# Side-chain preferences of a minibinder against an HxlR-type protein

A phenylalanine projects from one helix of the target, an HTH hxlR-type domain-containing protein, into a largely hydrophobic site bordered by charged residues. The binder is a 70-residue miniprotein that lays two helices across this surface. All structures here are computed rather than measured, as is every verdict on whether a substitution strengthens, weakens or maintains binding.

Target sequence: MSTDIAAQLAEINSTRPVLEQVANKWSVLILTVLCTQPARFNAIKRRLDPITHKALTEALRRLERNGLLNRRVIASSPVAVEYSITPLGRTLQEPFVALVSWARQHGAAIEQAQVAYDERLAADEVV

Starting binder: MTLDEAIKEFMRRYDRAEREIKRIVREAREAGELSDPELYDLERSLYILPMIALSPYAVRAFEAAERERQ

In silico complex, binder last:
Amino acid sequence: MSTDIAAQLAEINSTRPVLEQVANKWSVLILTVLCTQPARFNAIKRRLDPITHKALTEALRRLERNGLLNRRVIASSPVAVEYSITPLGRTLQEPFVALVSWARQHGAAIEQAQVAYDERLAADEVV
Amino acid sequence: MTLDEAIKEFMRRYDRAEREIKRIVREAREAGELSDPELYDLERSLYILPMIALSPYAVRAFEAAERERQ
Repeated sequence: MSTDIAAQLAEINSTRPVLEQVANKWSVLILTVLCTQPARFNAIKRRLDPITHKALTEALRRLERNGLLNRRVIASSPVAVEYSITPLGRTLQEPFVALVSWARQHGAAIEQAQVAYDERLAADEVV
Repeated sequence: MTLDEAIKEFMRRYDRAEREIKRIVREAREAGELSDPELYDLERSLYILPMIALSPYAVRAFEAAERERQ
């Protein structure tokens, strides 16, 4: 697989836009609000104060474009818009859960290794 | 912890990380060794890194949302 380096670099570059969605403050926060129930623009905005109208508008459009939420127009007077999280949007927590789970599972072992290392270093310095 | 409390905690920690990102980019710009496209790419890359440290707070927010839904 000697040509795999170029393919590996291309894969890294192609995942960056997806990783940016996970790393975006507003993407995470909007989706946590929508995990409770579908919500209208102003209800989301109030929970995420001090987000600006422009920032929320842009974030919601991006999330809709990426398939992480649905936008539904409600025929009412006045017309209203409601946002709801999609099944794909619900998966956003998975990378965070994986990182936390790894840290919880192996934290004691890592701490024990740190202690052992520090004890060996201290013993060598006395000598 | 309520969802509103988890949101505020995540936001506070993210905003602290963002201030450091802006400082790093500003210092890199002042050093004059990177082009504007390179500075943009640096800043985008730096926004990915805090999410490792923020993962527990993201998990807390998603868990709080699930409790509120129930």

In the starting model, the binder's second helix surrounds that phenylalanine, target Phe96, with Met51, Ser55, Ala58, Val59 and Phe62. Its first helix covers target Trp26, Leu29 and Leu48 and forms salt bridges with target Lys25 and Arg47. Each variant is made from, and compared with, the incumbent, the best design so far. Substitutions are carried forward only when the variant ranks higher.

## The second helix and its approach to target Arg16

Glutamate in place of binder Ile52 is predicted to be severely damaging. The isoleucine only grazes target Leu99, yet the variant cannot be placed reliably on the target. A charge may be costly in these nonpolar surroundings, or may disturb the binder's own packing.

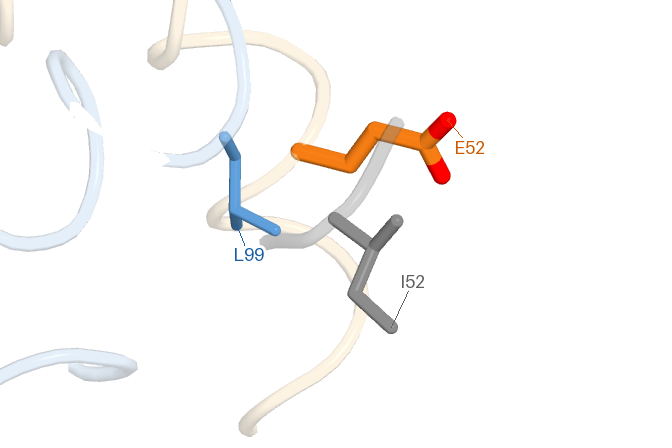
Glutamate (orange) in place of binder Ile52 (gray), with the variant overlaid on the earlier design's pose and target Leu99 in blue. These views use one predicted model apiece and draw its polar contacts as dashes; a bond that most other predictions lack is treated as absent in the text.

With alanine in place of binder Pro50, the modelled interface improves greatly, and this variant becomes the incumbent. Neither residue makes a persistent target contact, but neighbouring binder Met51 now reaches target Val28. Proline lacks the amide hydrogen needed for helical hydrogen bonding, so its removal plausibly lets the helix adopt a more regular, better-fitting shape.

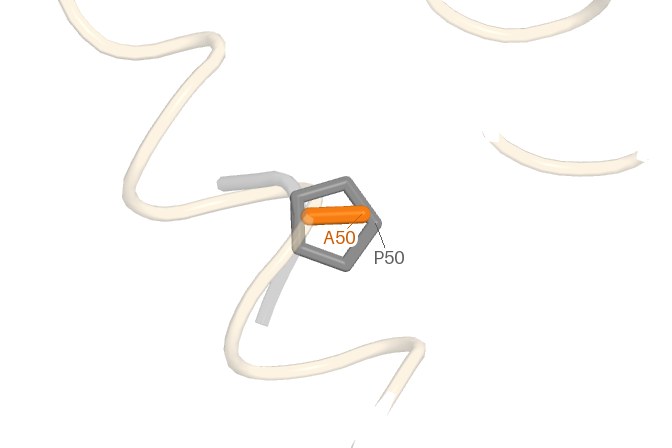
Alanine in place of binder Pro50, with no target residue near enough to be drawn.

Glutamate in place of binder Asp41 is predicted to be tolerated, without a gain, and aspartate stays. Both acids form a salt bridge and a backbone hydrogen bond with target Arg16. The longer side chain also approaches the like charge of target Glu20, so its extra reach appears to offer nothing useful.

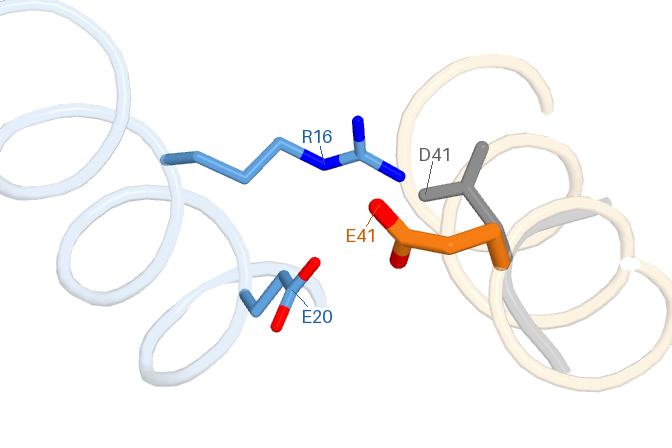
Glutamate in place of binder Asp41, beside target Arg16 and Glu20.

## Around target Thr32 and the flanks of the site

Phenylalanine in place of binder Leu3 ranks far lower. The leucine rests against target Thr32 and Arg47, whereas the variant has no dependable binding arrangement. A rigid ring is perhaps too bulky for this corner.

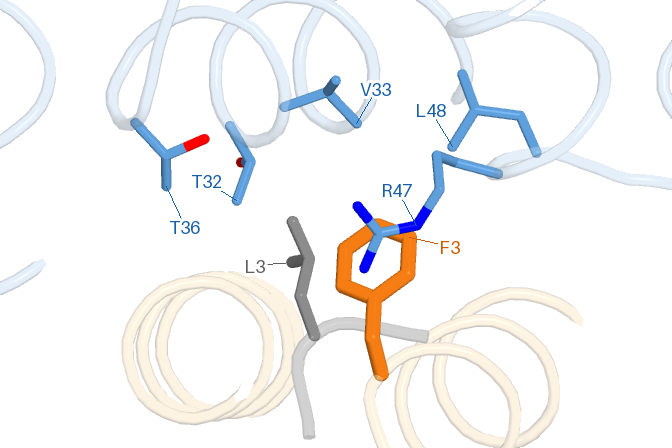
Phenylalanine in place of binder Leu3, among target Thr32, Val33, Thr36, Arg47 and Leu48.

Proline in place of binder Ala61 leaves the ranking essentially unchanged and is not adopted. Contact with target Thr32 persists, although binder Ala65 loses that threonine and binder Met51 loses target Val28. The contacts do not explain why a helical proline is tolerated here.

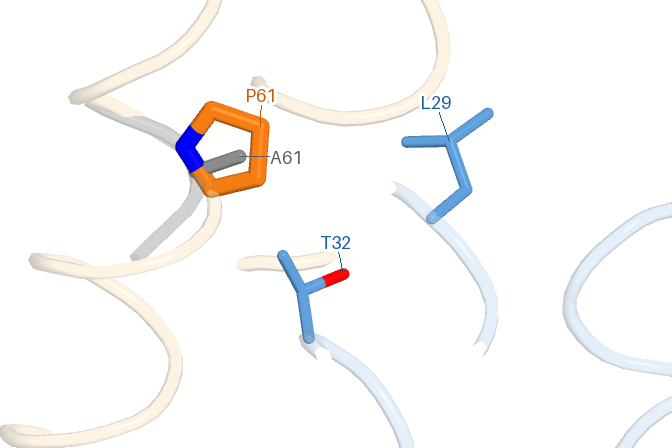
Proline in place of binder Ala61, near target Leu29 and Thr32.

A variant combining valine in place of binder Ile48 with leucines in place of Glu68 and Arg69 is predicted to destabilize the complex markedly. The isoleucine touches target Leu19, Glu20 and Ala23, while the shorter valine keeps only Leu19. Both leucines still meet target Thr36, but the salt bridge from position 68 to target Arg47 disappears. Binder Phe62 also loses target Phe96. Reduced packing and lost charge pairing may both contribute.

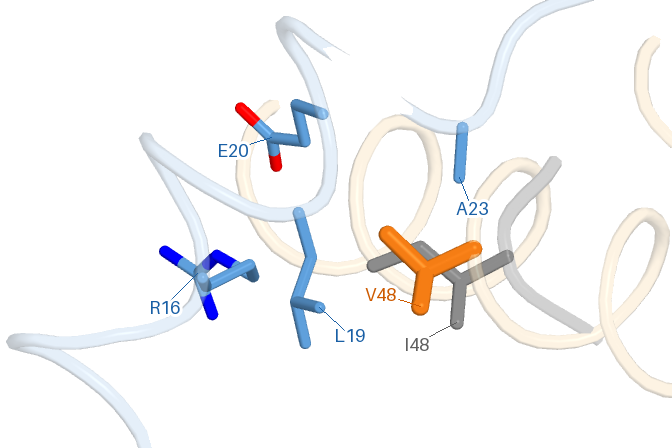
Valine in place of binder Ile48, with target Arg16, Leu19, Glu20 and Ala23.

## The hydrophobic centre and the Arg47 edge of the target

When the binder takes tyrosine in place of Lys8, threonine in place of Ala61 and tryptophan in place of Phe62, the modelled interface deteriorates. Position 8 has no lasting target contact in either form. The threonine and tryptophan both hydrogen-bond to target Thr32, but the larger ring loses target Cys35. New hydrogen bonds thus do not guarantee improvement, though no single substitution can be blamed.

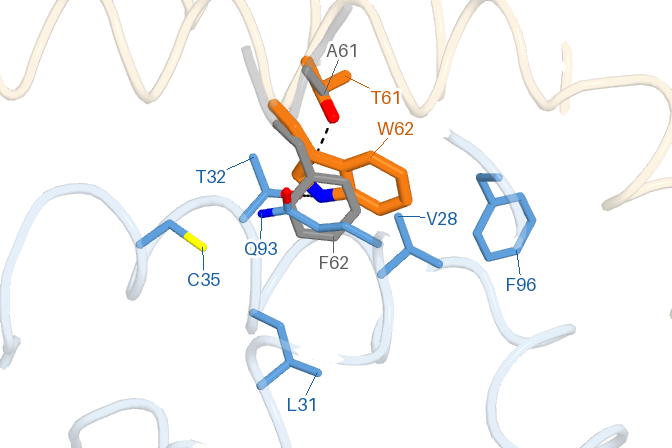
Tryptophan in place of binder Phe62 and threonine in place of Ala61, with target Val28, Thr32, Cys35, Gln93 and Phe96.

Tryptophan in place of binder Met51 ranks lower. It keeps the methionine's contacts with target Val22, Ala23, Asn24, Val28 and Phe96 and adds Leu92, while binder Asp41 loses its backbone hydrogen bond to target Arg16. The indole may shift the helix where flexible methionine conforms to the surface.

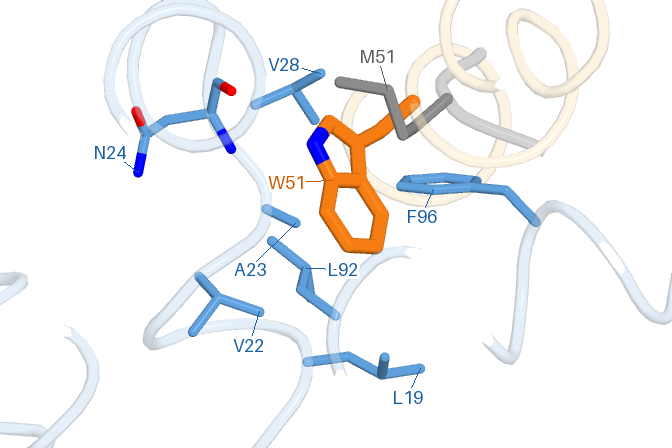
Tryptophan in place of binder Met51, surrounded by target Val22, Ala23, Asn24, Val28, Leu92 and Phe96.

Lysine in place of binder Glu68 is predicted to be damaging. The side chain still lies against target Thr36, but a salt bridge with target Arg47 gives way to neighbouring positive charges. This isolated substitution suggests that the sign of the charge matters at this edge.

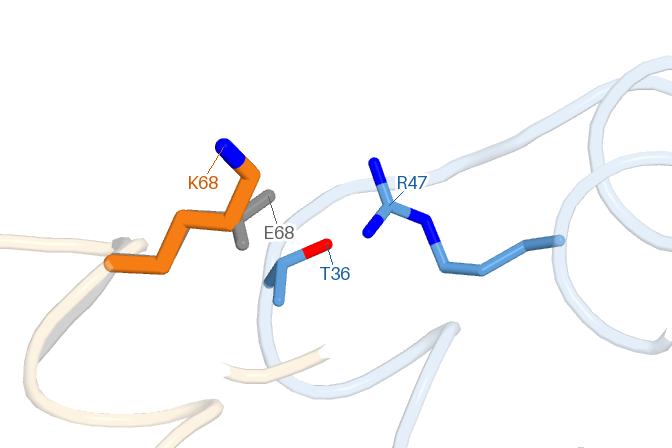
Lysine in place of binder Glu68, next to target Thr36 and Arg47.

With valine in place of binder Leu3, serine in place of Asp4 and tyrosine in place of Phe62, the variant ranks far lower. Its placement is too uncertain for contacts to be assigned. The substitutions shorten a side chain resting on target Thr32, remove an acid paired with target Arg47 and add a hydroxyl to a closely surrounded ring. Any of these could be responsible.

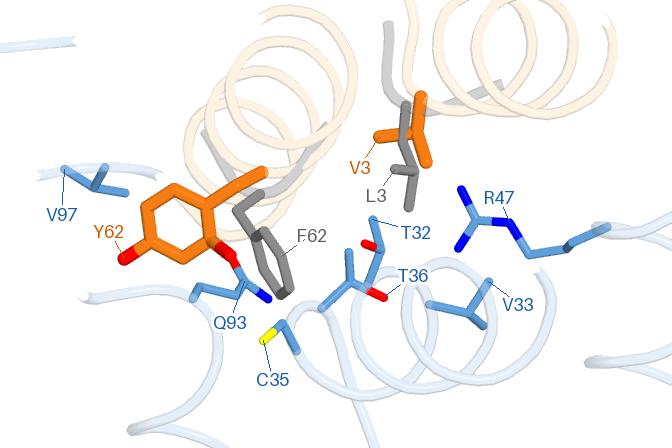
Tyrosine in place of binder Phe62 and valine in place of Leu3, with target Thr32, Cys35, Thr36, Arg47 and Gln93.

Phenylalanines in place of binder Tyr14 and Met51, together with serine in place of Pro56, are predicted to destabilize the complex. Lacking the hydroxyl, position 14 loses its hydrogen bond to the backbone of target Ala23, though it keeps target Lys25 and gains Asn24. Position 51 no longer touches that asparagine, and the serine only brushes target Val100, against which the proline sits. These effects cannot be separated.

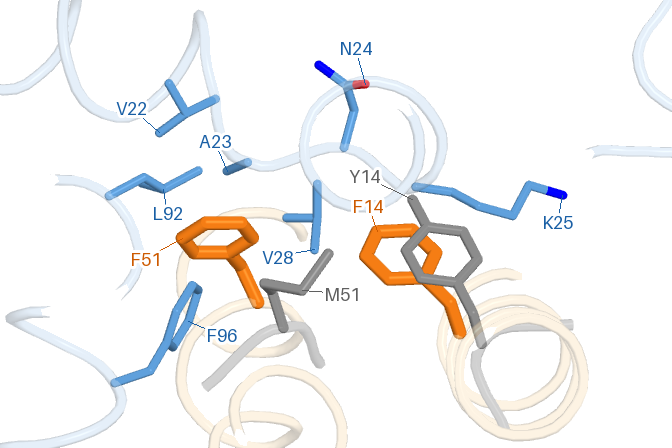
Phenylalanines in place of binder Met51 and Tyr14, near target Ala23, Asn24, Lys25, Val28 and Phe96.

Asparagine in place of binder Phe62 makes the modelled interface deteriorate sharply. The ring spans target Val28, Thr32, Cys35, Gln93 and Phe96, and without it no convincing docked arrangement emerges. A small polar amide presumably cannot cover this broad patch.

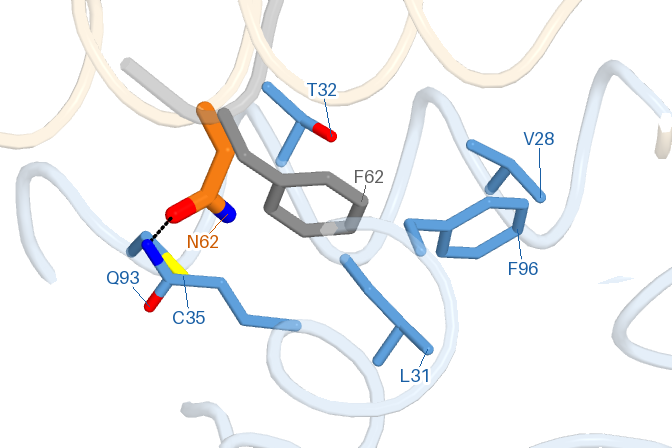
Asparagine in place of binder Phe62, facing target Val28, Leu31, Thr32, Cys35, Gln93 and Phe96.

Valine in place of binder Ala58 is predicted to be advantageous, and it joins Ala50 in the new incumbent. The alanine touches only target Phe96, whereas valine also reaches target Val28. Binder Phe62 gives up both of those contacts, which suggests that the added methyl groups fill this space more effectively and redistribute the central packing.

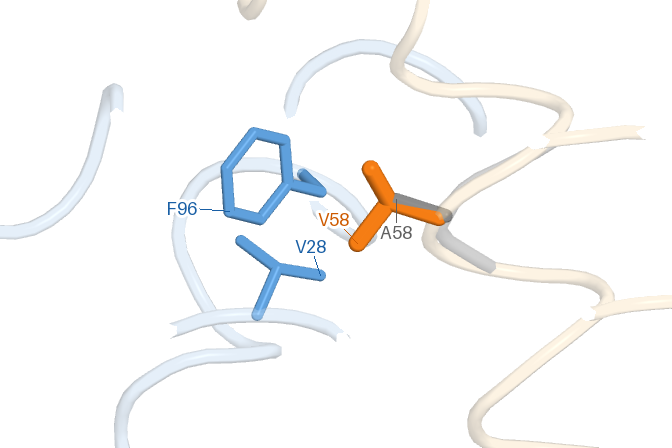
Valine in place of binder Ala58, with target Val28 and Phe96.

## From target Leu19 across to Thr36

A variant with arginine in place of binder Lys8, tyrosine in place of Ala17 and leucine in place of Ile48 ranks higher, and all three substitutions enter the incumbent. Positions 8 and 17 make no consistent target contact before or after. The leucine keeps target Leu19 and Glu20 but leaves Arg16 and Ala23. Elsewhere, binder Met51 gains target Lys25, while binder Asp41 loses its bonds to target Arg16. These contacts do not readily explain the gain, which belongs to the combination.

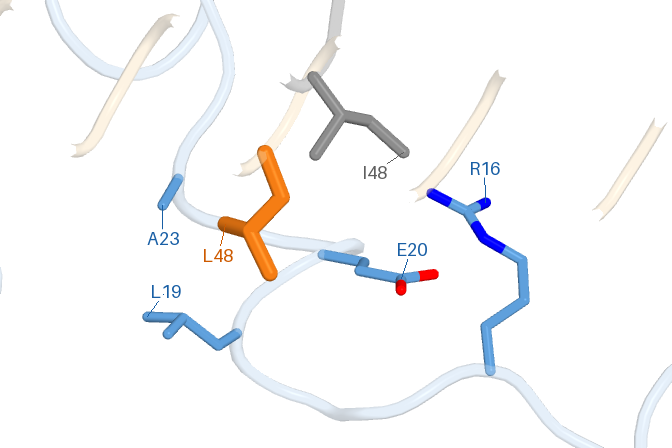
Leucine in place of binder Ile48, beside target Arg16, Leu19, Glu20 and Ala23.

Leucine in place of binder Ala61 is predicted to be neutral, so alanine remains. Where the alanine scarcely reaches target Thr32, leucine lies against both Thr32 and Leu29. Binder Phe62 loses target Leu31, however, which may offset the added packing.

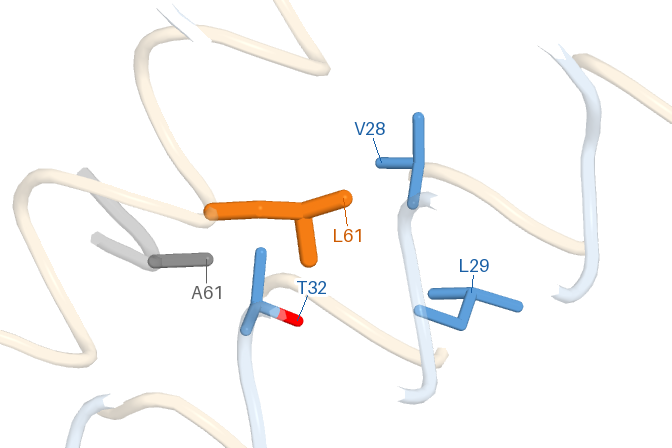
Leucine in place of binder Ala61, near target Val28, Leu29 and Thr32.

Phenylalanine in place of the same Ala61 is predicted to destabilize the complex strongly. The ring contacts target Val28, Leu29 and Thr32, but binder Leu3 loses that threonine and binder Phe62 again loses target Leu31. Since proline and leucine are tolerated, the position seems to have limited room, which an aromatic ring exceeds.

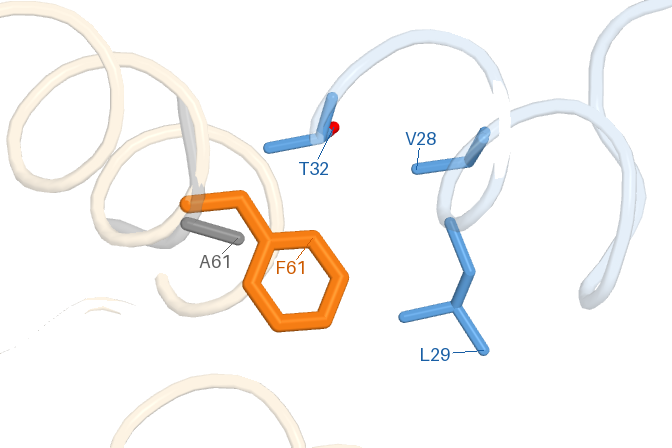
Phenylalanine in place of binder Ala61, near target Val28, Leu29 and Thr32.

With phenylalanine in place of binder Ser55, the variant ranks far lower. The ring meets the same target residues as the serine, Phe96 and Leu99, while binder Met51 loses target Lys25 and Phe96. A small residue here probably lets the helix lie close to the target.

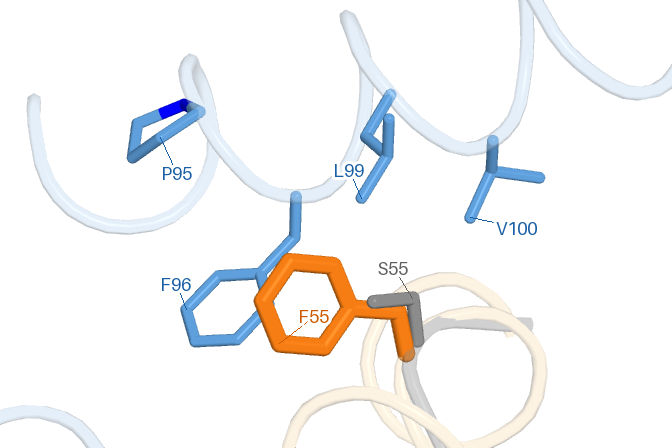
Phenylalanine in place of binder Ser55, with target Pro95, Phe96, Leu99 and Val100.

Phenylalanine in place of binder Leu48 is predicted to be tolerated, but does not displace the incumbent. Either side chain rests on target Leu19 and Glu20. Binder Arg8 gains hydrogen bonds to the backbone of target Arg47 and Asp49, while binder Met51 loses target Phe96, so gains and losses may cancel.

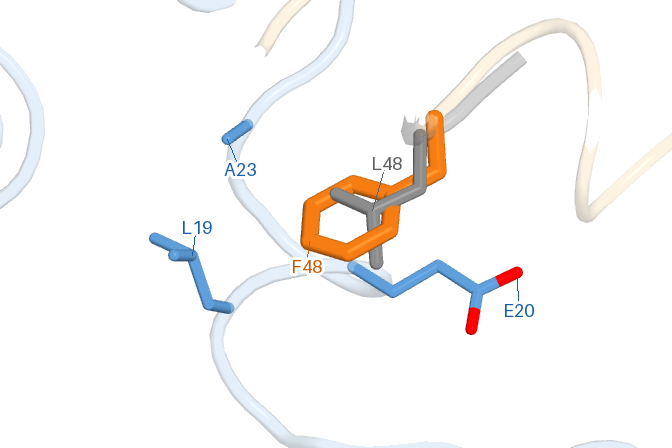
Phenylalanine in place of binder Leu48, beside target Leu19, Glu20 and Ala23.

When the binder carries asparagine in place of Asp4, alanine in place of Pro56 and isoleucine in place of Arg69, the modelled interface deteriorates. The neutral amide forfeits the salt bridge to target Arg47, and the alanine hardly reaches target Val100. The isoleucine keeps target Thr36, adds Cys35 and removes a positive charge near target Arg90. The losses apparently outweigh this relief, although their individual shares are unknown.

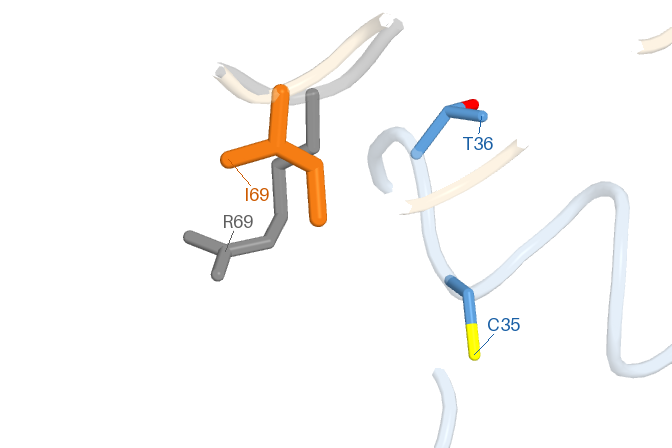
Isoleucine in place of binder Arg69, next to target Cys35 and Thr36.

## The interface as a whole

The best design overall carries Arg8, Tyr17, Leu48, Ala50 and Val58. It ranks far higher than the starting binder, and its interface is predicted with confidence.

Final binder: MTLDEAIREFMRRYDRYEREIKRIVREAREAGELSDPELYDLERSLYLLAMIALSPYVVRAFEAAERERQ

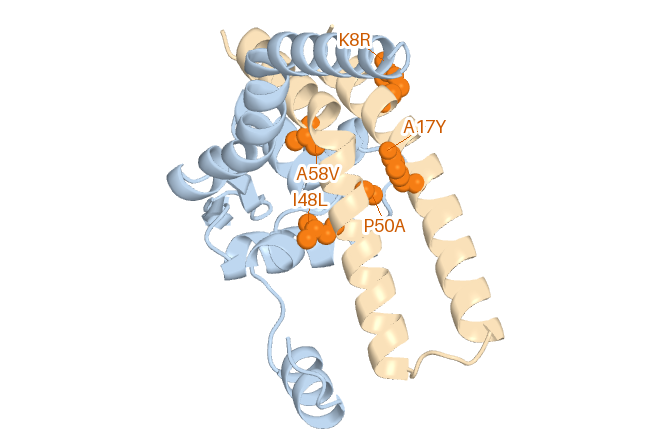
The final complex, with the target in pale blue, the binder in pale orange and side chains that differ from the start as orange spheres.

The predictions favor a closely fitted hydrophobic centre around target Val28 and Phe96. On the binder, this means flexible methionine at 51, a small residue at 55, valine at 58 and phenylalanine at 62, the last covering the adjacent patch around target Thr32 and Cys35. Binder Pro56 and Val59 extend the surface to target Val100, and leucine or phenylalanine at 48 covers target Leu19. On the first helix, leucine is preferred at 3. Binder Ile7, Phe10 and Met11 gather around target Leu29, although their preferences are untested.

At the rim, the predictions favor acids facing target Arg47, most clearly at binder position 68 and, on evidence from combined substitutions, at 4. The modelled complex also pairs binder Asp15 with target Lys25 and binder Arg44 with target Glu20.

The binder residues that the predictions disfavor are phenylalanine at 3, 55 or 61, tryptophan at 51, a small polar residue at 62 and a positive charge at 68. They also disfavor proline at 50 and glutamate at 52, where the effect probably reaches the interface through the shape and seating of the helix.